A tyrosine on one helix of the target offered both a broad ring to pack against and a hydroxyl for hydrogen bonding, amid aliphatic side chains with charged residues nearby. The target was a pentatricopeptide repeat-containing protein from Cucurbita (At1g61870, mitochondrial-like), possibly a single domain of it, and the binder was a 119-residue nanobody. All structures and binding effects here were computed, and none was measured.

Target sequence: MVSKGVKPNSSSYDAIIHGYGNVGDIELATKVLKSMLEDGHVSPSSRIYYSLIRSMVKEGEFDLALETCREIIKRRWVPPFEAMEGLVRGLVCISKVEEAKEVVEKTKKMLKGPAMDSWGKIEAALSL

Starting nanobody: QVQLVESGGGLVQPGGSLRLSCAASGFTLSNFENYWVRQAPGKGPEWLSHMSADSGSIKYTDSVKGRFTISRDNAKNTLYLQMNSLKPDDTAVYYCVALTLEQASHLYWGQGTQVTVSS

Here is the predicted structure of the unmutated complex.
């Protein structure tokens, strides 16, 4: 963290984004991330995206969580499984079954071993 | 040209009180989202409190609710944190933070003021 008060680092943004997520303000958390990206001096870490997607799923913001999932995958990071399960269940619940299938397919390509088996069980339970 | 300057830190005994001030220059605080954040030794930064630009929304993290109060004096362009019932766990550097989300938005962070709570 930069102590001189000129330019914040990744941890500075992480603190603000995580704080908004904890109080359920997904809109402002997302706006802060957008500001970070437009600034261009600080690259977002996977921790920021993981924190956001967990909060989005918790708050039922499944369209936003889907877009965030796509960004995590584009950046070649492995999304947290528990958040992806919540996202898939949420998308099915709001009748976005094709989007749920997309998440499962793309995240399965990134997984090995026990995590792959867990997806199989979830797919069967949700008739995907 | 933008500057946030925190003051009011110091050494205090458990149960004591301190009032932190943050004077802003180069911009108007009431056009920004305002925050207090602290960083204890060996830990990452912790978001404590937020006041919206129009002061219509004030939020606190659970660990400080009921003990800390954020306020702002727009005429003095100054943000405050009243800290009561201080505990050793409150020992940290306290930072004033301002964020605008309008046009080429920026997050500004002060230099910090040390608060030490010790018997």
């Amino acid at each position: 963290m930069v102590s001189k008060g000129v330019k914040p680092n990744s941890s500075s943004y992480d603190a603000i984004i995580h704080g908004y997520g904890n109080v359920g303000d997904i809109e402002l958390a997302t706006k802060v991330l957008k500001s970070m990206l437009e600034d261009g001096h600080v690259s977002p870490s996977s921790r920021i995206y993981y924190s956001l997607i967990r909060s989005m799923v918790k708050e039922g913001e499944f369209d936003l969580a889907l877009e965030t999932c796509r960004e995590i995958i584009k950046r070649r990071w492995v999304p947290p499984f528990e958040a992806m399960e919540g996202l898939v269940r949420g998308l099915v619940c709001i009748s976005k079954v094709e989007e749920a299938k997309e998440v499962v397919e793309k995240t399965k390509k990134m997984l090995k071993g026990p995590a792959m088996d867990s997806w199989g069980k979830i797919e069967a339970a949700l008739s995907l | 040209q933008v500057q946030l300057v925190e003051s009011g830190g110091g050494l205090v005994q458990p149960g004591g009180s301190l009032r932190l001030s943050c004077a802003a220059s180069g911009f108007t605080l009431s056009n920004f989202e305002n925050y207090w954040v602290r960083q204890a030794p060996g830990k990452g930064p912790e978001w404590l409190s937020h006041m919206s630009a129009d002061s219509g929304s004030i939020k606190y993290t659970d660990s400080v609710k009921g003990r800390f109060t954020i306020s702002r004096d727009n005429a003095k362009n100054t943000l405050y944190l009243q800290m009561n019932s201080l505990k050793p766990d409150d020992t940290a550097v306290y930072y004033c933070v301002a964020l605008t989300l309008e046009q080429a938005s920026h997050l500004y962070w002060g230099q910090g003021t040390q608060v030490t709570v010790s018997s």

Numbering ran sequentially along each chain, not by an antibody scheme. That tyrosine, target Y20, began in contact with binder Y35 and H50, while the binder's framework and CDR3 covered neighbouring surface. Changes were made only to the binder, and each variant was compared with the working design, the best so far.

The first variant was Y35F+L107R. In CDR1, Y35 had packed on target I16 and Y20 and hydrogen-bonded to Y20; in CDR3, L107 had rested on target P8 and Y13. With this pair, the binder ended up binding far worse in the prediction. No reliable complex emerged. A long, charged arginine may have suited that largely nonpolar patch poorly, though its effect could not be separated from the loss of the hydroxyl.

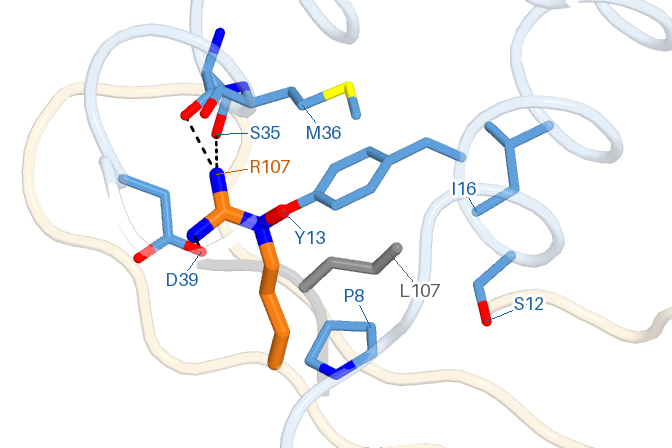
L107R near target P8, Y13 and I16, with the old side chain gray, the new one orange and target residues blue. In every panel, a dashed line is a polar contact in that particular model; the text goes by what most predictions agree on, which may be fewer bonds.

S105P+H106P altered CDR3, where S105 had grazed target S35 and H106 had held no steady contact. Where both were made, predicted affinity climbed, and the variant became the working design. P105 brushed target D39, while P106 packed on Y13, S35 and D39. The added contact, perhaps with a stiffer loop, was the likely source of the gain.

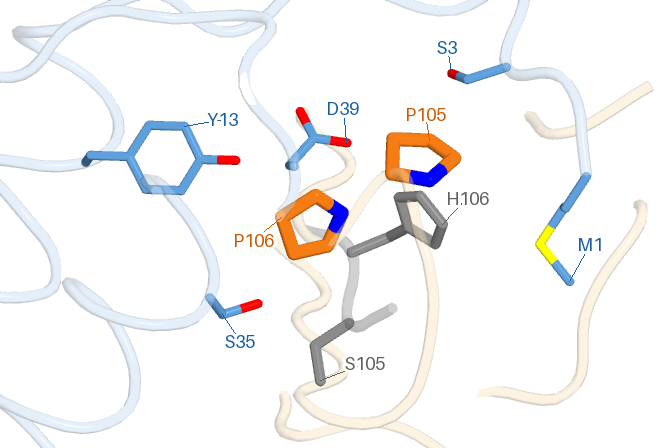
S105P+H106P beside target Y13, S35 and D39.

E102N+A104P+P106I stayed in that loop. E102 had no stable partner, A104 lay against target D39, and P106 against Y13, S35 and D39. What the set did to modelled binding was weaken it. None of the new residues kept a steady contact, and binder L107 left target S12. P105 settled on target S35, which apparently did not compensate.

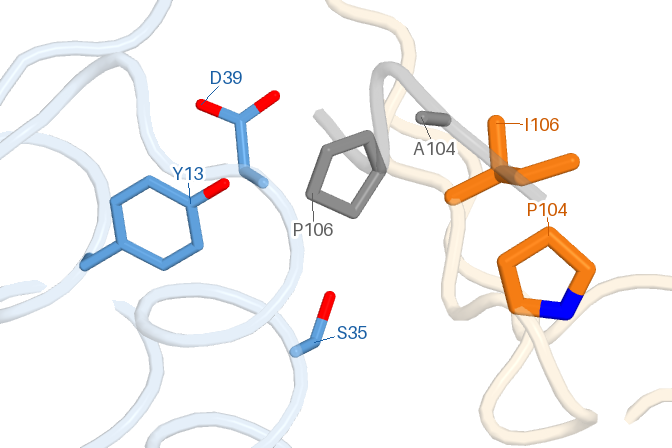
A104P+P106I with target Y13, S35 and D39.

Y35A+T100N+L107S replaced the tyrosine bound to target I16 and Y20, a CDR3 threonine skimming target S35, and the leucine covering target P8, S12, Y13 and I16. Recognition of the target was predicted to improve, and all were carried forward. A35 and S107 made only light contact, but N100's backbone hydrogen-bonded to target S35. Binder V37 reached target I16, H50 reached L28 and K59 packed on D25, while P106 let go of Y13 and D39. Smaller side chains may have allowed the binder to reseat itself.

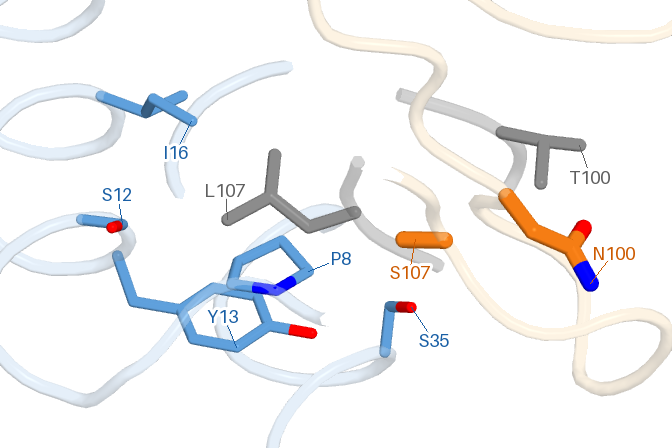
T100N+L107S among target P8, S12, Y13, I16 and S35.

In K59N+L101E+P106R, the outgoing CDR2 lysine had formed a salt bridge with target D25, L101 in CDR3 had packed on target K31 and V32, and P106 was by then unengaged. For this binder, the combination severely hindered computed binding. No dependable pose was found. Putting a carboxylate against valine and the hydrocarbon stem of a lysine was one plausible cost.

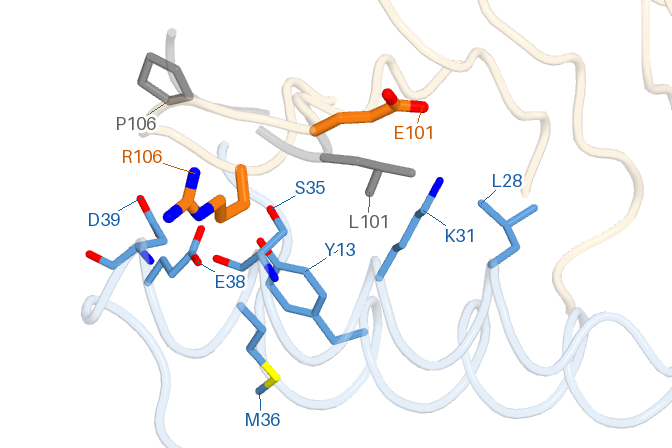
L101E+P106R laid onto the working design's pose, near target K31, S35, E38 and D39.

K59L+P106G also replaced the lysine paired with target D25 and the unengaged proline. As for this pair, the binder was predicted to bind better, and it became the working design. L59 packed on target Y20 and V23, and G106 lightly met Y13, S35 and D39. Binder S107 now hydrogen-bonded to target Y13, and new backbone bonds joined binder V2 to target V2 and binder G110 to target V6. Nonpolar packing and a more pliant loop together seemed to outweigh an exposed salt bridge.

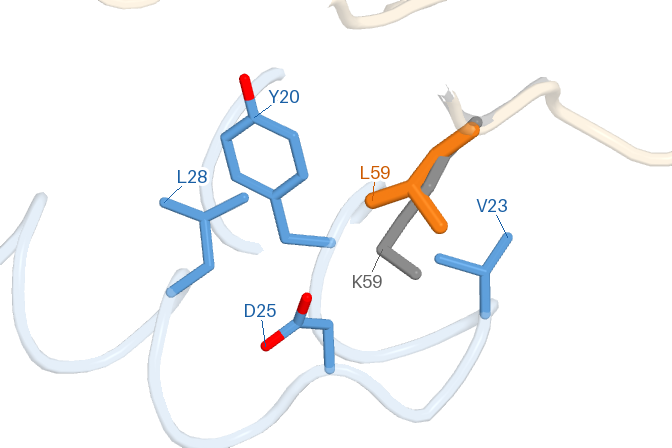
K59L facing target Y20, V23, D25 and L28.

H50Y+V97M+N100T came next. In CDR2, H50 had hydrogen-bonded to target Y20 and packed on Y20 and L28; in CDR3, V97 had grazed target I16 and N100's backbone had bonded to S35. With these made, modelled affinity fell steeply, leaving no trustworthy pose. The larger residues at 50 and 97 may have crowded the helix bearing target I16 and Y20.

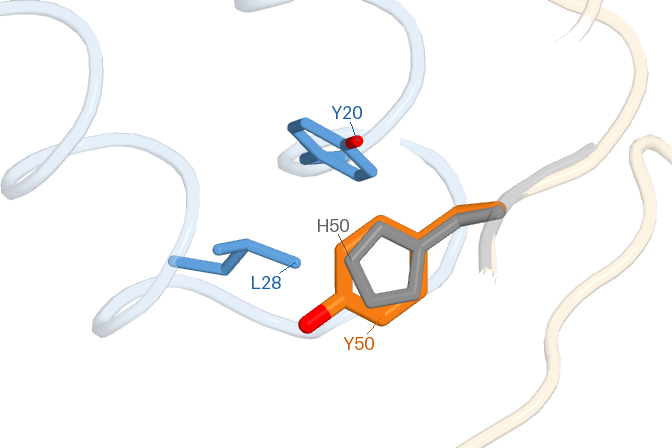
H50Y laid onto the working design's pose, beside target Y20 and L28.

E33D+S55D changed a CDR1 and a CDR2 residue, neither in steady contact with the target. The pair left predicted binding about as it was, and was not kept. D33 just reached target L28, D55 stayed clear, and binder L59 slipped off target Y20. Both positions were probably too peripheral to matter much.

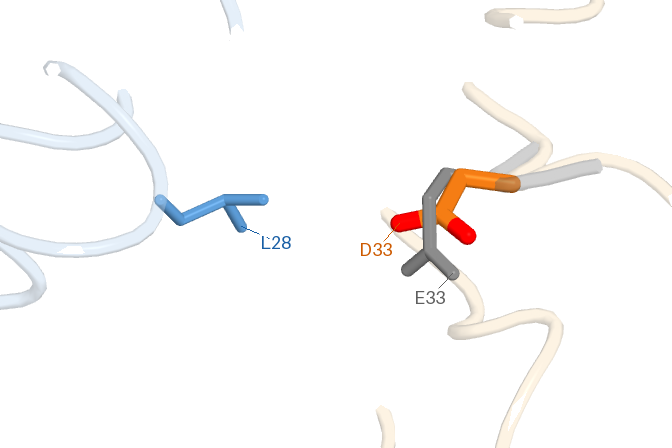
E33D near target L28.

F32Y+S107L replaced an unengaged CDR1 phenylalanine and the serine bonded to target Y13. Recognition was expected to deteriorate. Y32 brushed target M1 and L107 packed on P8, Y13 and I16, but the serine's bond was gone. Binder L99 also lost target Y20, W109 lost I16, and Q111 lost its bond to the K4 backbone. The leucine may have gained its contacts by displacing its neighbours.

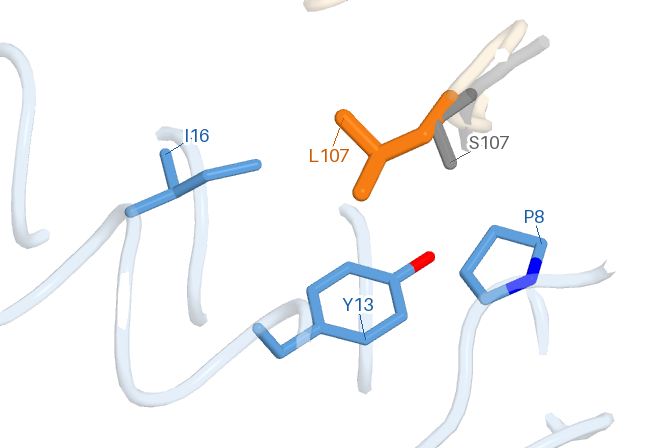
S107L against target P8, Y13 and I16.

In L59Q+L101I+P105S, L59 had covered target Y20 and V23, L101 had covered K31 and V32, and P105 had skimmed D39. For this binder, the set hindered predicted binding. Q59 kept target V23 and hydrogen-bonded to D25, while I101 kept only K31. S105 bonded to target D39, and binder A104 to Y13 and S35. These polar gains apparently did not repay the lost nonpolar packing and the release of binder V2 from the target's N-terminus.

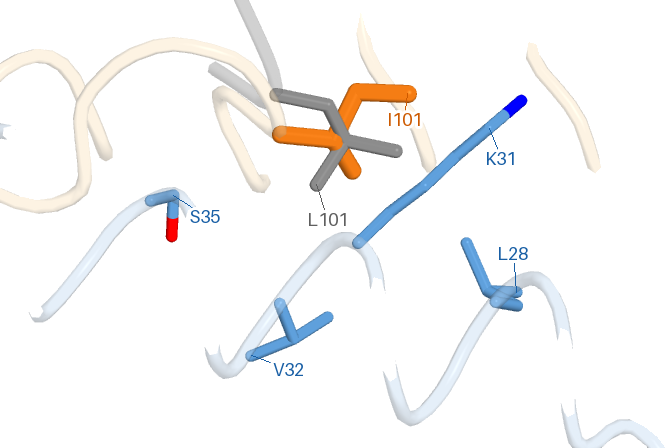
L101I beside target L28, K31, V32 and S35.

L59K+G106V+S107L replaced the leucine on target Y20 and V23, the glycine lightly touching Y13, S35 and D39, and the serine bonded to Y13. The binder ended up with far worse computed binding. K59 touched target V23 without recovering its salt bridge, V106 held nothing steadily, and L107 only grazed Y13 and I16. Binder Q1 and V2 lost contacts with the target's N-terminus, suggesting that a bulkier CDR3 had shifted the fit.

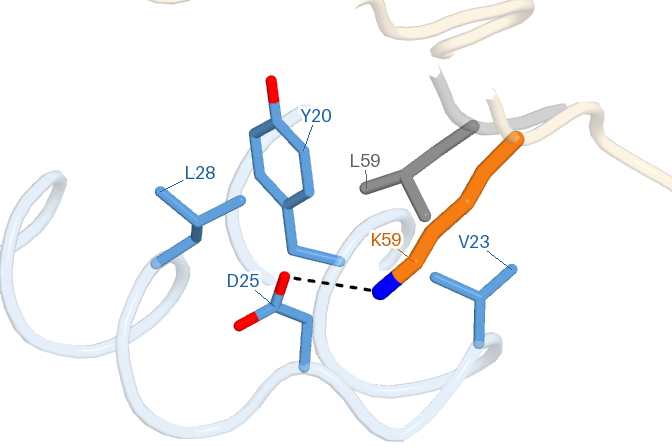
L59K with target Y20, V23, D25 and L28.

L59F+L99M+N100Y changed the leucine on target Y20 and V23, a CDR3 leucine on I16 and Y20, and the asparagine whose backbone held S35. Where these were made, predicted affinity dropped sharply. No credible complex formed. Two added aromatic rings and a longer side chain may have overfilled the interface, but no single change could be blamed.

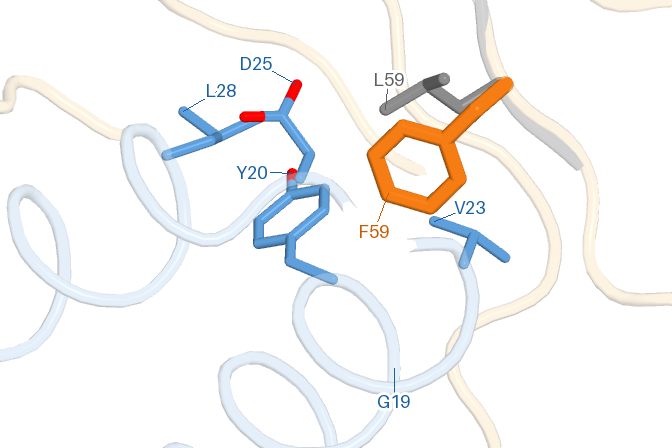
L59F laid onto the working design's pose, near target G19, Y20 and V23.

G26N+H50Y paired a CDR1 glycine that brushed target M1 with the histidine on Y20 and L28. What it did to modelled binding was weaken it greatly, again without a reliable pose. H50Y had now accompanied such a loss with different partners, which suggested that a tyrosine could not reproduce the histidine's compact fit and hydrogen bond.

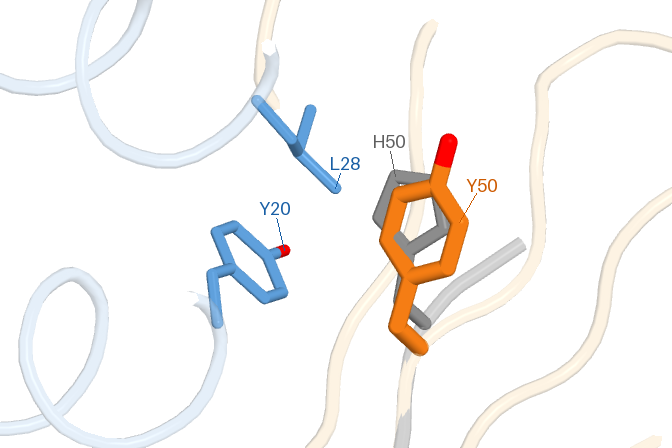
H50Y next to target Y20 and L28.

G26R+L59E+P105S replaced the glycine near target M1, the leucine on Y20 and V23, and the proline near D39. Recognition was predicted to deteriorate. R26 found no steady partner. E59 touched target V23 and D25, putting like charges close together, a probable penalty. S105 again bonded to target D39 and binder A104 to Y13, and again binder V2 lost contacts with the target's N-terminus.

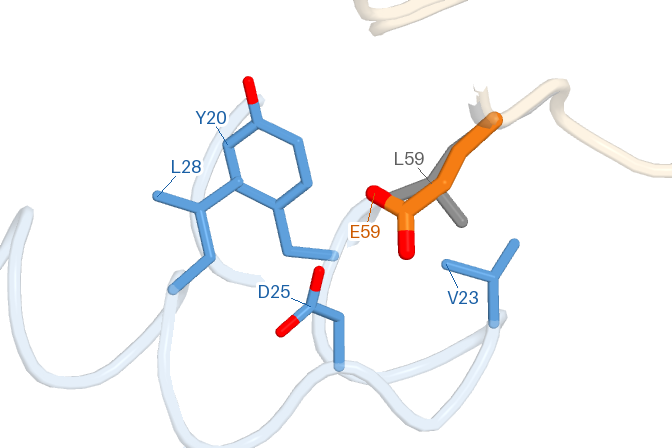
L59E among target Y20, V23, D25 and L28.

G26Y+L101Y put tyrosines in place of the glycine skimming target M1 and the leucine on K31 and V32. For this binder, the pair was roughly neutral in predicted binding, and was not adopted. Y26 made no lasting contact. Y101 kept target K31 and V32 and added L28, while binder S107 packed on Y13. Position 101 appeared to have room for a ring, without clear benefit.

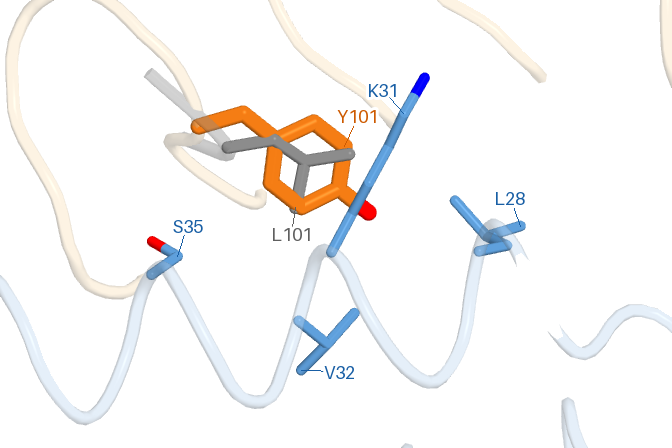
L101Y against target L28, K31, V32 and S35.

G26Y+N100L+L101D changed those same positions plus the asparagine bonded through its backbone to target S35. As for this set, the binder's computed binding ended up far worse, with no dependable pose. Since G26Y had just been tolerated, suspicion fell on the CDR3 changes, including another acid where leucine had packed on target V32.

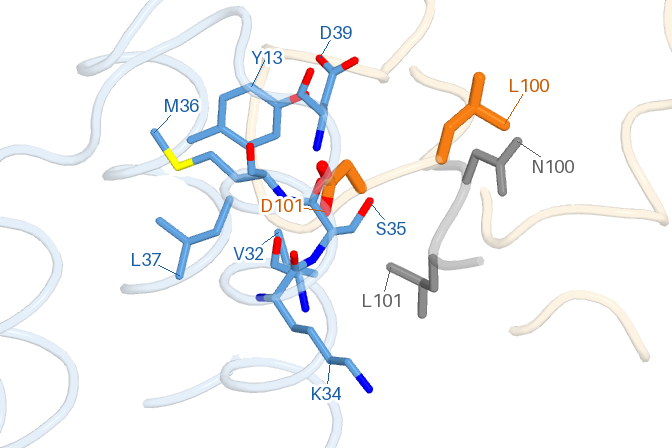
N100L+L101D laid onto the working design's pose, near target Y13, V32 and S35.

L101I+S107D replaced the leucine on target K31 and V32 and the serine bonded to Y13. With both made, modelled affinity fell a long way. Yet I101 packed on target L28, K31 and V32, and D107 still bonded to Y13, so local contacts did not explain it. Binder Q1 and V2 lost contacts with the target's N-terminus, and partly burying the aspartate's charge may have been costly.

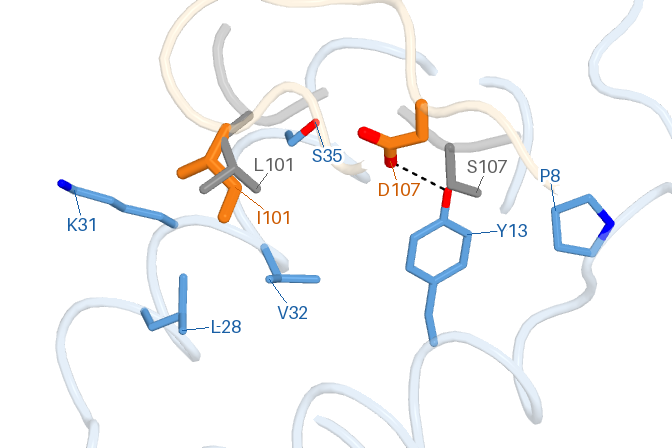
L101I+S107D with target P8, Y13, L28, K31 and V32.

H50Q+L99W changed the histidine on target Y20 and L28 and the leucine on I16 and Y20. The pair greatly weakened predicted binding, and no reliable complex was obtained. Glutamine could hydrogen-bond but lacked a ring to pack, and tryptophan was probably too large for the leucine's place.

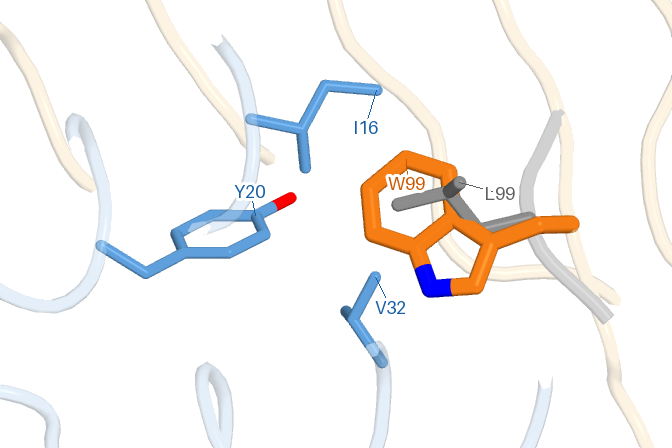
L99W laid onto the working design's pose, beside target I16, Y20 and V32.

The best design overall was the one reached with K59L+P106G, differing from the start by Y35A+K59L+T100N+S105P+H106G+L107S. It was predicted to bind far better than the starting nanobody, with a confidently modelled interface.

Final nanobody: QVQLVESGGGLVQPGGSLRLSCAASGFTLSNFENAWVRQAPGKGPEWLSHMSADSGSILYTDSVKGRFTISRDNAKNTLYLQMNSLKPDDTAVYYCVALNLEQAPGSYWGQGTQVTVSS

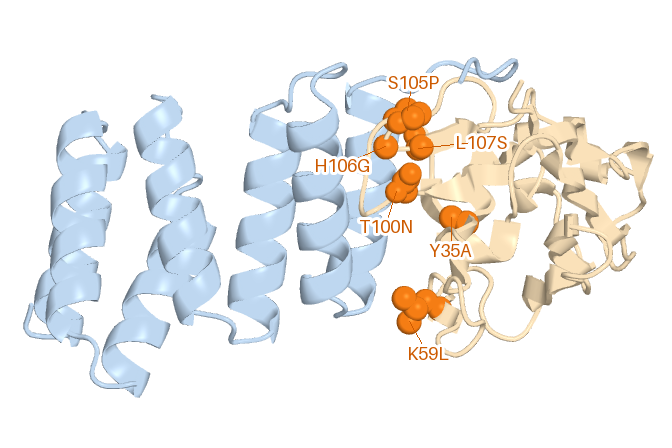
The whole final complex, with the target pale blue, the binder pale orange and side chains differing from the start as orange spheres.

The predictions favored a snug, mostly nonpolar cover over target I16, Y20 and V23: binder W47, leucines at 59 and 99, and a histidine at 50 that bonded to Y20 and packed on L28. At 101 they favored a hydrophobic side chain against target K31 and V32, with leucine and tyrosine about equal. In the rest of CDR3, the preferred combination was N100 with its backbone on target S35, proline at 105, glycine at 106 and a small, neutral serine at 107 bonding to Y13. The framework also carried the interface, with W109 on target V6, P8, S12 and I16, and binder V2, G110 and Q111 bonding to the backbone of the target's N-terminal stretch.

The predictions disfavored variants that replaced H50, enlarged 99, put an acid at 59 or 101, or placed a charge at 107. Extra hydrogen bonds to target D39 did not pay when the N-terminal contacts were lost. Because changes always came in groups, these preferences were inferences from combinations rather than isolated effects.